The target was an HPr family phosphocarrier protein from Bacillaceae. Its site comprised helical surface and adjoining loops, including the C-terminal tail, and the binder was a nanobody of 123 residues.

Target sequence: MILSQIIVNIPRGLQARNTCRLYVIASSFECNIHIIYKGITCEMDLMDIMNLNVLERDELTLVANGKDEKDAISTLKKFLSEGKFSFNNN

Starting nanobody: QVQLQESGGGLVQAGSSLRLACAATGSTSSILRIGWYRQAPGKQRGMVAIINIFGVTRYADSVKGRFTISRDNAKNTVYLQMNSLKPEDTATYYCHAKSTSPSGSSLGPESYWGQGTQVTVSS

In silico complex, binder last:
């Protein structure tokens, strides 16, 4: 299990397109992934994440638990902190 | 809708190599993760090797260092190179793909299976 605190550095935070991208990234891994935001625990569900209303420069915690948890956190961190969304590990 | 077709199975002697292929057709851009599972008679189907859209791979402990999963960038084909085959590798090998819902709705991801290809390793 890995907990990682991340400052969201993507334009407009987790709006519809960015939430869809987050869902795609998380769903490509085997491990269980959820978010903690302002004390609210949110599973990897598109509508539930959008309802969090995560804004640019907000902090959230990623929680990953499973065989590929390290790779999942690394990939998600690149997306949330750097805006990188690449299928070839770039 | 994703359709998966396995090929490359057969009967070989222990120590031999085989290369399995899984050709994917249909809505292949929705595939998030694809790989190989196997099932021997009387056993549960188990993961062998998987690769996701970011190129991250995982292997069952029993095949690490002997099997290699890869993707063709011209795509929609995933390969399993099986080296140093053992009698315990005898199984039906199934291709499996996990894909997204097309709309991104609250519906869970979809799972697709091939028909399987038999690998038999004689001692």
């Amino acid at each position: 299990m890995i907990l990682s605190q991340i400052i969201v550095n993507i334009p407009r935070g987790l709006q519809a397109r960015n939430t869809c991208r987050l869902y795609v990234i998380a769903s490509s891994f085997e491990c269980n992934i959820h978010i903690i935001y302002k004390g609210i625990t949110c599973e990897m569900d598109l509508m539930d994440i959008m309802n969090l209303n995560v804004l640019e420069r907000d902090e959230l915690t990623l929680v990953a638990n499973g065989k590929d948890e390290k790779d999942a956190i690394s990939t998600l961190k690149k997306f949330l902190s750097e805006g990188k969304f690449s299928f070839n590990n770039n | 809708q994703v359709q998966l077709q396995e090929s490359g199975g057969g009967l070989v002697q222990a120590g031999s190599s085989l290369r399995l292929a899984c050709a994917a057709t249909g809505s292949t851009s929705s595939i998030l993760r694809i790989g190989w599972y196997r099932q021997a008679p009387g056993k549960q189907r188990g993961m062998v090797a998987i690769i996701n859209i970011f190129g991250v791979t995982r292997y069952a402990d029993s095949v690490k260092g002997r099997f290699t999963i890869s993707r063709d960038n011209a795509k929609n084909t995933v390969y399993l190179q099986m080296n140093s085959l053992k009698p315990e590798d005898t199984a039906t090998y199934y291709c499996h793909a996990k894909s997204t819902s097309p709309s991104g709705s609250s519906l869970g991801p979809e799972s697709y299976w091939g028909q399987g290809t038999q690998v038999t390793v004689s001692s």

Numbering runs sequentially along each chain, not by an antibody scheme. Nothing was assayed: all structures and effects on binding were computed. Each design was compared with the template, the best design up to that point.

The first design, p.Phe54Tyr, changed a CDR2 residue that lay against the target's Ile25, Ser28, Phe29, Thr75, Ser86 and Phe87. Versus the template, it was predicted to be a much weaker binder. The model could not place it reliably, perhaps because the added hydroxyl was hard to accommodate in a partly hydrophobic patch.

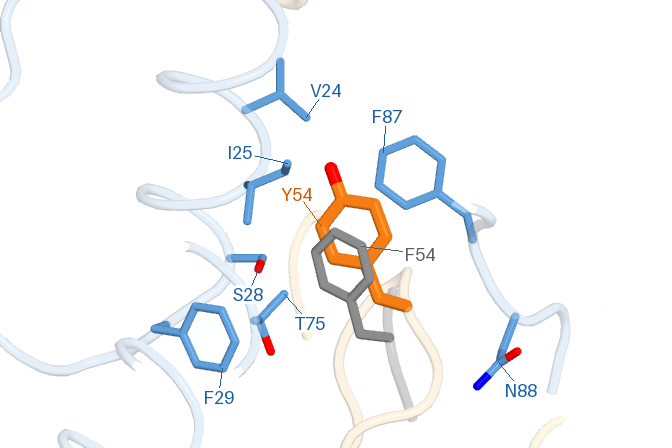
The p.Phe54Tyr swap near target Ile25, Phe29, Thr75 and Phe87, with the old side chain gray, the new one orange and target residues blue. In every panel, a dashed line is a polar contact in that particular model; the text goes by what most predictions agree on, which may be fewer bonds.

In CDR3, p.Ser105Asp replaced a serine that had no persistent contact with the target. According to the structural model, binding was essentially unaffected, and the template stayed. The aspartate found no partner either, which probably explained the tolerance. Binder Asn52 and Ile53 lost contacts with target Ser28 at no evident cost.

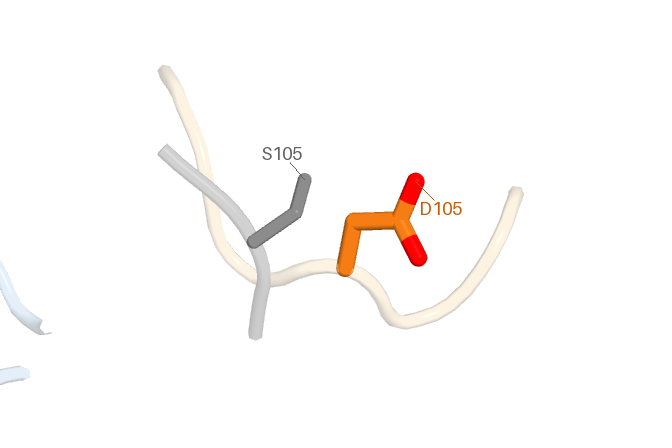
The p.Ser105Asp swap, with no target residue close enough to draw.

The swap p.Ile50Val shortened a CDR2 side chain that rested against target Glu30. The predicted outcome was a large loss of binding, with no dependable pose. The missing carbon may have been needed to reach the glutamate or to support neighbouring binder side chains.

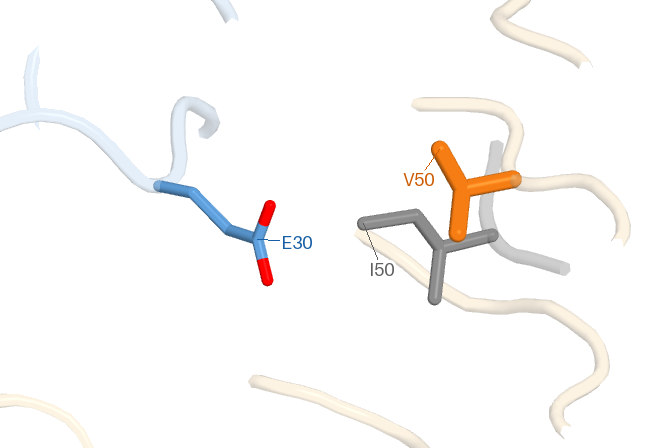
The p.Ile50Val swap beside target Glu30.

Next, p.Arg58His replaced a CDR2 arginine that formed a salt bridge with target Glu30 and touched Lys67. Its modelled binding was weaker than the template's. The histidine hydrogen-bonded to the backbone of target Lys67 and contacted Lys67 and Asp68. Elsewhere, binder Tyr37 gained a hydrogen bond to Glu30 and Arg33 made new contacts, while Ile50, Asn52 and Ile53 lost some. This rearrangement apparently did not repay the lost salt bridge.

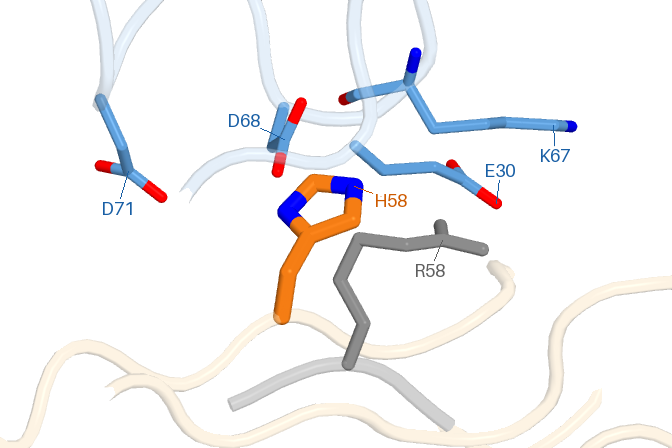
The p.Arg58His swap among target Glu30, Lys67, Asp68 and Asp71.

With p.Phe54Met, the ring lying against target Ile25, Phe29, Thr75 and their neighbours became a flexible thioether chain. This was predicted to be the stronger binder, and it became the template. Met54 touched only Ile25 and Thr75, and binder Asn52 lost its hydrogen bond to the target's Ser28 backbone, so the contacts did not explain the gain. A pliable, nonpolar chain may have fitted more easily than either aromatic ring.

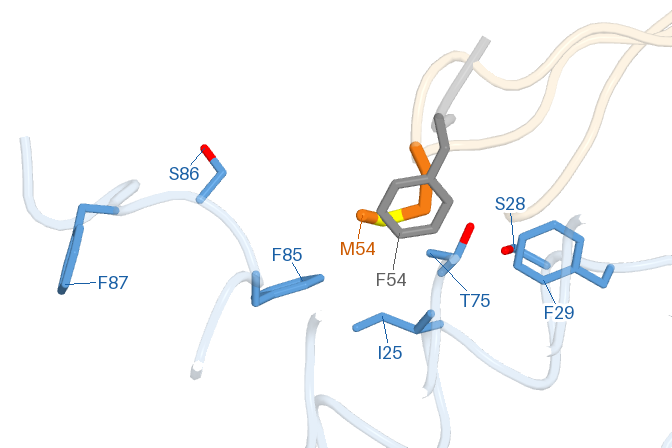
The p.Phe54Met swap among target Ile25, Phe29, Thr75 and Phe87.

The design p.Arg58Tyr put an aromatic ring in place of the arginine paired with target Glu30. According to the model, binding fell sharply, and no trustworthy pose emerged. Like histidine, tyrosine could not offer a long, positively charged side chain, a plausible reason for both losses.

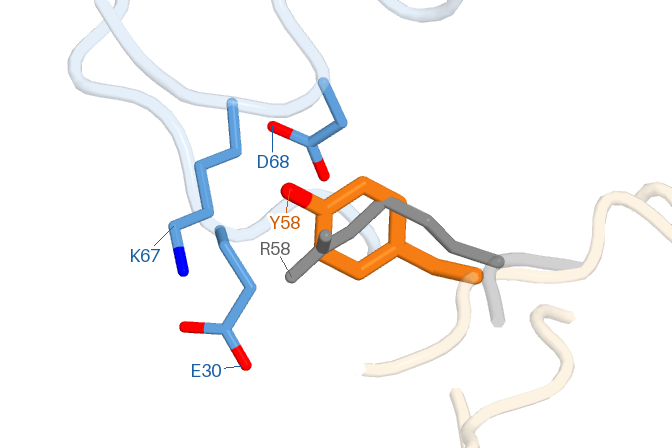
The p.Arg58Tyr swap near target Glu30, Lys67 and Asp68.

In CDR1, p.Leu32Gly removed a side chain that sat against target Ser27 and Ser28. The computed outcome was a large loss of binding, and the complex could not be modelled with confidence. Glycine presumably left the serines uncovered and may also have loosened the loop.

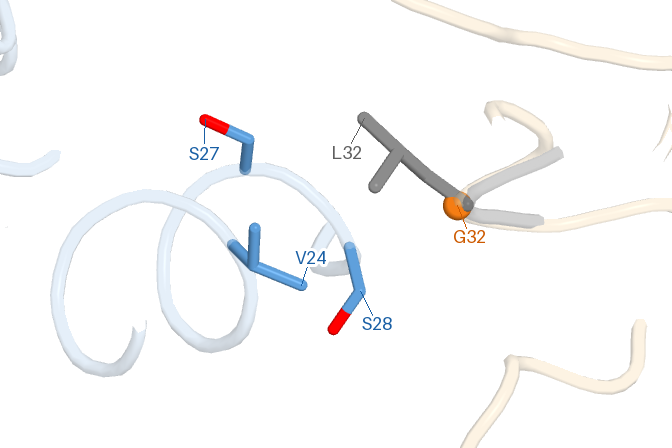
The p.Leu32Gly variant laid onto the earlier design's pose, near target Val24, Ser27 and Ser28.

At the same position, p.Leu32Ile exchanged the leucine covering those serines for its isomer. Its predicted binding was stronger than the template's, and the swap was carried forward alongside Met54. Ile32 touched the same target residues, so the contacts gave no clear reason. Branching nearer the backbone may have improved the fit or steadied the loop.

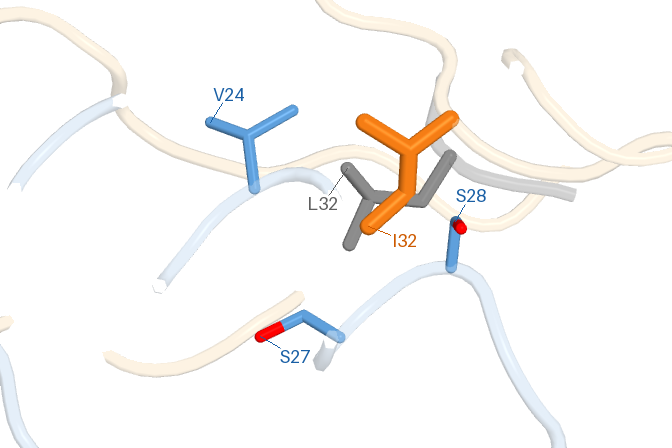
The p.Leu32Ile swap beside target Val24, Ser27 and Ser28.

Then p.Ile32Arg set a long, charged side chain where isoleucine met target Ser27 and Ser28. Versus the template, it was expected to bind far more weakly. Its placement was uncertain, and the arginine was probably too long and polar for a spot that had suited compact hydrocarbon side chains.

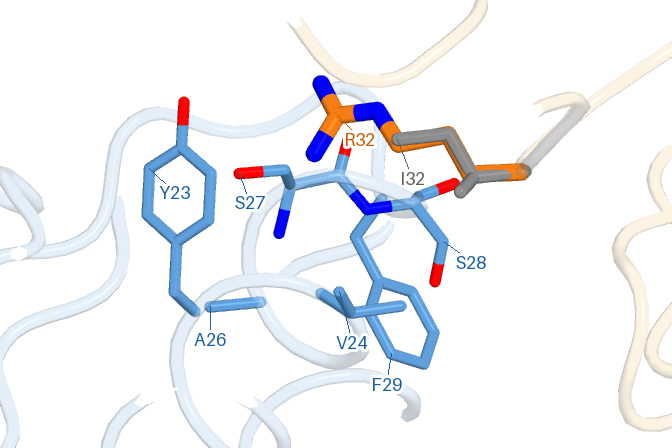
The p.Ile32Arg variant laid onto the earlier design's pose, near target Tyr23, Val24, Ser27 and Ser28.

In CDR2, p.Ile53Phe enlarged a residue that, in this template, touched target Phe87 and shared a backbone-to-backbone hydrogen bond with Asn88. According to the structural model, binding decreased greatly. The phenylalanine contacted target Val24, Ile25, Ser28 and Phe87, and binder Met54 picked up Phe29, but the bond to Asn88 was gone. The bulkier ring seemed to gain contact at the expense of backbone pairing with the tail.

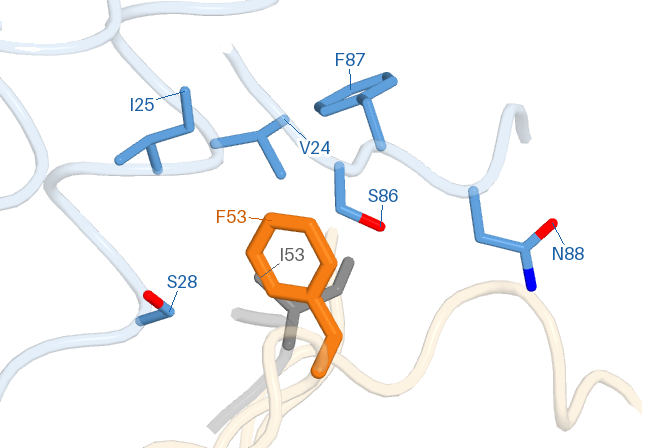
The p.Ile53Phe swap among target Val24, Ile25, Ser28, Phe87 and Asn88.

The CDR3 swap p.Pro109Leu replaced a proline that only grazed target Tyr23. The predicted outcome was a gain in binding, and this design became the template. Leu109 lay against target Ser27, while binder Leu107 now contacted Tyr23 and hydrogen-bonded to it through its backbone. Removing proline's constraint may have let the loop settle onto the helix.

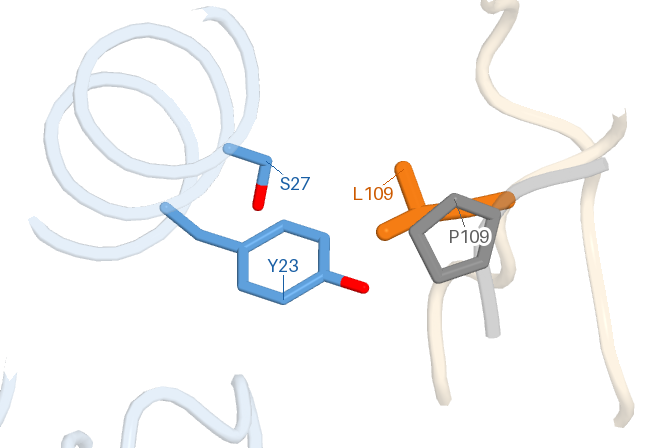
The p.Pro109Leu swap near target Tyr23 and Ser27.

The swap p.Ile53Phe was then made with Leu109 present, again replacing an isoleucine that touched target Phe87 and paired with the Asn88 backbone. Its modelled binding was far weaker than the template's. The ring met target Val24, Ile25 and Ser28 but held neither Phe87 nor Asn88, reinforcing the inference that it disturbed the grip on the tail.

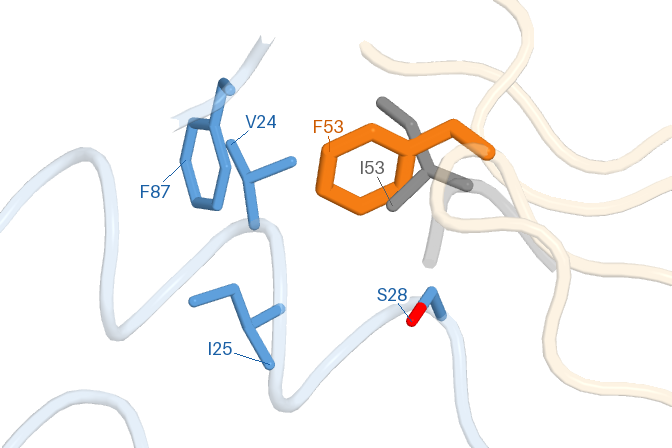
The p.Ile53Phe swap among target Val24, Ile25, Ser28 and Phe87.

Also in CDR2, p.Asn52Gly removed an amide that, in this template, touched and hydrogen-bonded to target Ser28. The variant was predicted to be a much weaker binder. Gly52 made no lasting contact, binder Arg33 lost its hydrogen bonds to the target's Ser28 and Phe29 backbone, and Ile50 left Glu30. The asparagine appeared to organise its neighbours as well as make its own contact.

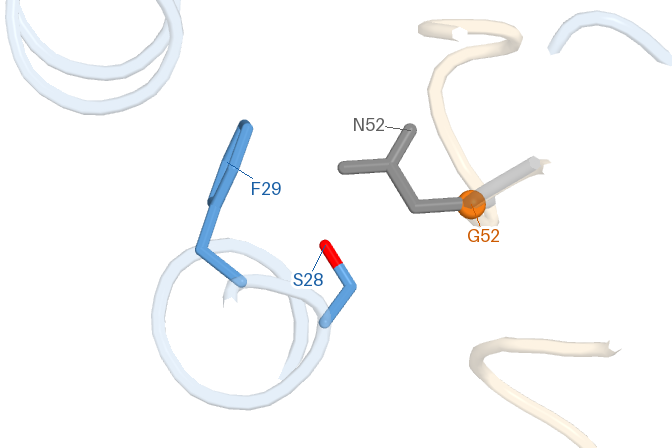
The p.Asn52Gly swap beside target Ser28 and Phe29.

With p.Asn52Thr, a shorter, branched polar residue replaced that same partner of target Ser28. The model indicated a steep decrease in binding. Thr52 still touched Ser28 but without a hydrogen bond; binder Ile32 and Ile53 gained contact with target Val24, and Arg33 lost Glu30. Polarity alone seemed insufficient without the amide's reach and shape.

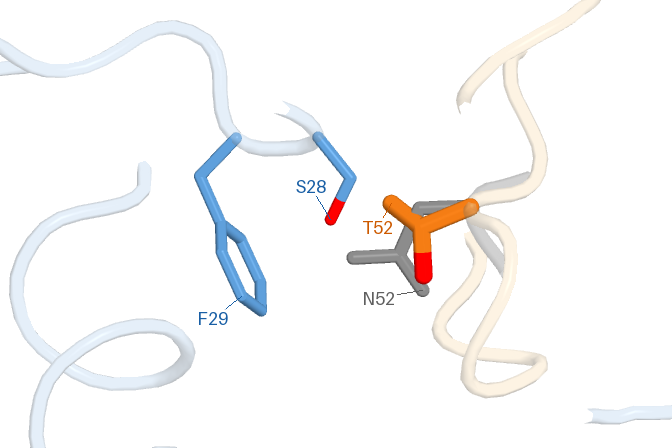
The p.Asn52Thr swap beside target Ser28 and Phe29.

In CDR3, p.Lys98Ser shortened a lysine that hydrogen-bonded to the backbone of target Ser27. The computed outcome was a large loss of binding. Ser98 had no stable contact and the pose shifted, costing binder Leu107 its hydrogen bond to Tyr23 and Leu109 its contact with Ser27. The lysine had probably tethered CDR3 across a distance serine could not span.

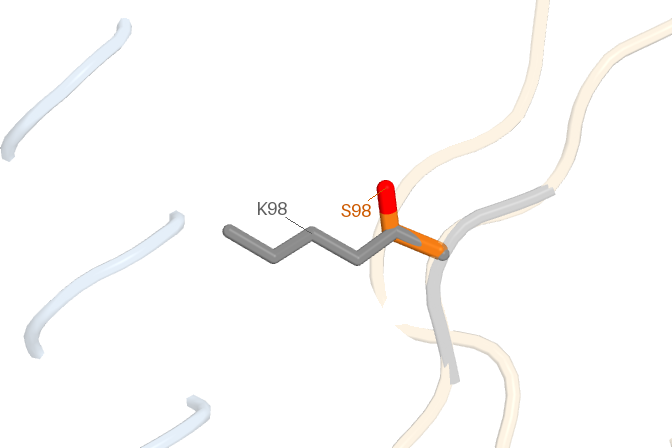
The p.Lys98Ser swap, with the old binder laid onto the new pose and no target residue close enough to draw.

The CDR1 swap p.Arg33Tyr replaced an arginine that hydrogen-bonded to the backbone of target Ser28 and Phe29 and lay against Glu30. Its predicted binding was far below the template's, with no credible pose. Tyrosine presumably could not match the guanidinium group as a donor to neighbouring backbone carbonyls, or complement the nearby acid.

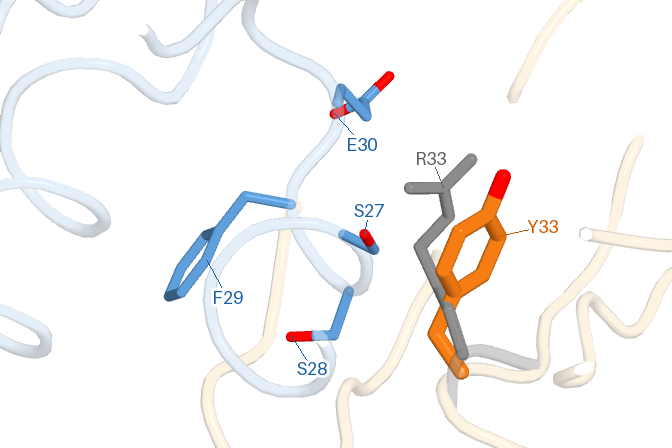
The p.Arg33Tyr variant laid onto the earlier design's pose, near target Ser27, Ser28, Phe29 and Glu30.

The design p.Ile32Thr kept the branching of the residue covering target Ser27 and Ser28 but made it smaller and polar. Versus the template, it was expected to be a far weaker binder, and its position on the target was unresolved. Taken with the other swaps here, this suggested that branching helped only with enough nonpolar bulk.

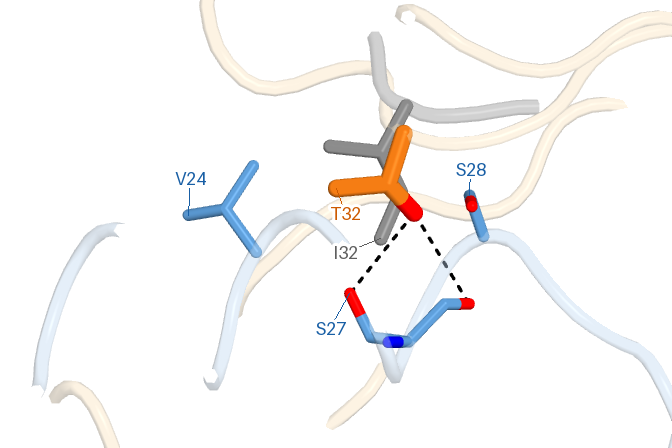
The p.Ile32Thr swap near target Val24, Ser27 and Ser28.

The swap p.Asn52Trp put a large indole in place of the amide bonded to target Ser28. According to the structural model, binding dropped heavily, and no convincing complex formed. Tryptophan probably crowded the site and, like glycine and threonine, could not reproduce the asparagine's geometry.

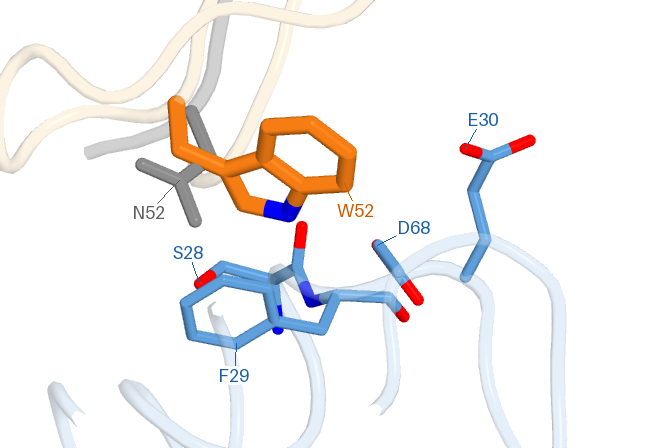
The p.Asn52Trp variant laid onto the earlier design's pose, near target Ser28, Phe29, Glu30 and Asp68.

The best design overall was p.Leu32Ile/p.Phe54Met/p.Pro109Leu. It was predicted to bind far better than the starting nanobody, with a confidently modelled interface.

Final nanobody: QVQLQESGGGLVQAGSSLRLACAATGSTSSIIRIGWYRQAPGKQRGMVAIINIMGVTRYADSVKGRFTISRDNAKNTVYLQMNSLKPEDTATYYCHAKSTSPSGSSLGLESYWGQGTQVTVSS

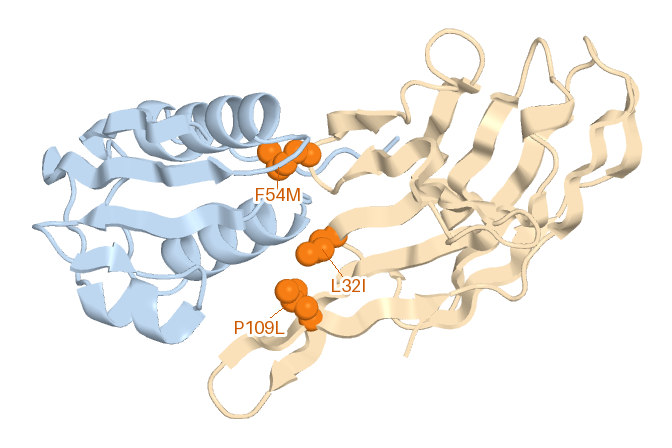
The whole final complex, with the target pale blue, the binder pale orange and side chains that differ from the start as orange spheres.

The predictions favoured a binder that held the target's Ser27 to Glu30 stretch with precisely placed polar groups: Lys98 for the Ser27 backbone, Arg33 for the Ser28 and Phe29 backbone, Asn52 for Ser28, and Arg58 for the Glu30 charge. Every replacement tried at these binder positions lowered predicted binding.

Around that core, they favoured medium-sized nonpolar side chains. Binder Ile32 covered target Ser27 and Ser28, Ile50 met Glu30, and Met54 lay against Ile25, Thr75 and Phe87. Ile53 touched Phe87 while pairing with the Asn88 backbone, and Leu109 met Ser27 with Leu107 against Tyr23. Binder Val56, against target Phe29 and Asp71, and framework Asn73, against Asn90, also made contact but were never varied, while position 105 tolerated an acid.

The changes to avoid, by these predictions, were aromatic rings at binder positions 33, 52, 53, 54 and 58, shorter side chains at 50, 52 and 98, and glycine, polarity or charge at 32. Against this target, the model appeared to reward a good fit and intact polar anchors more than added contact.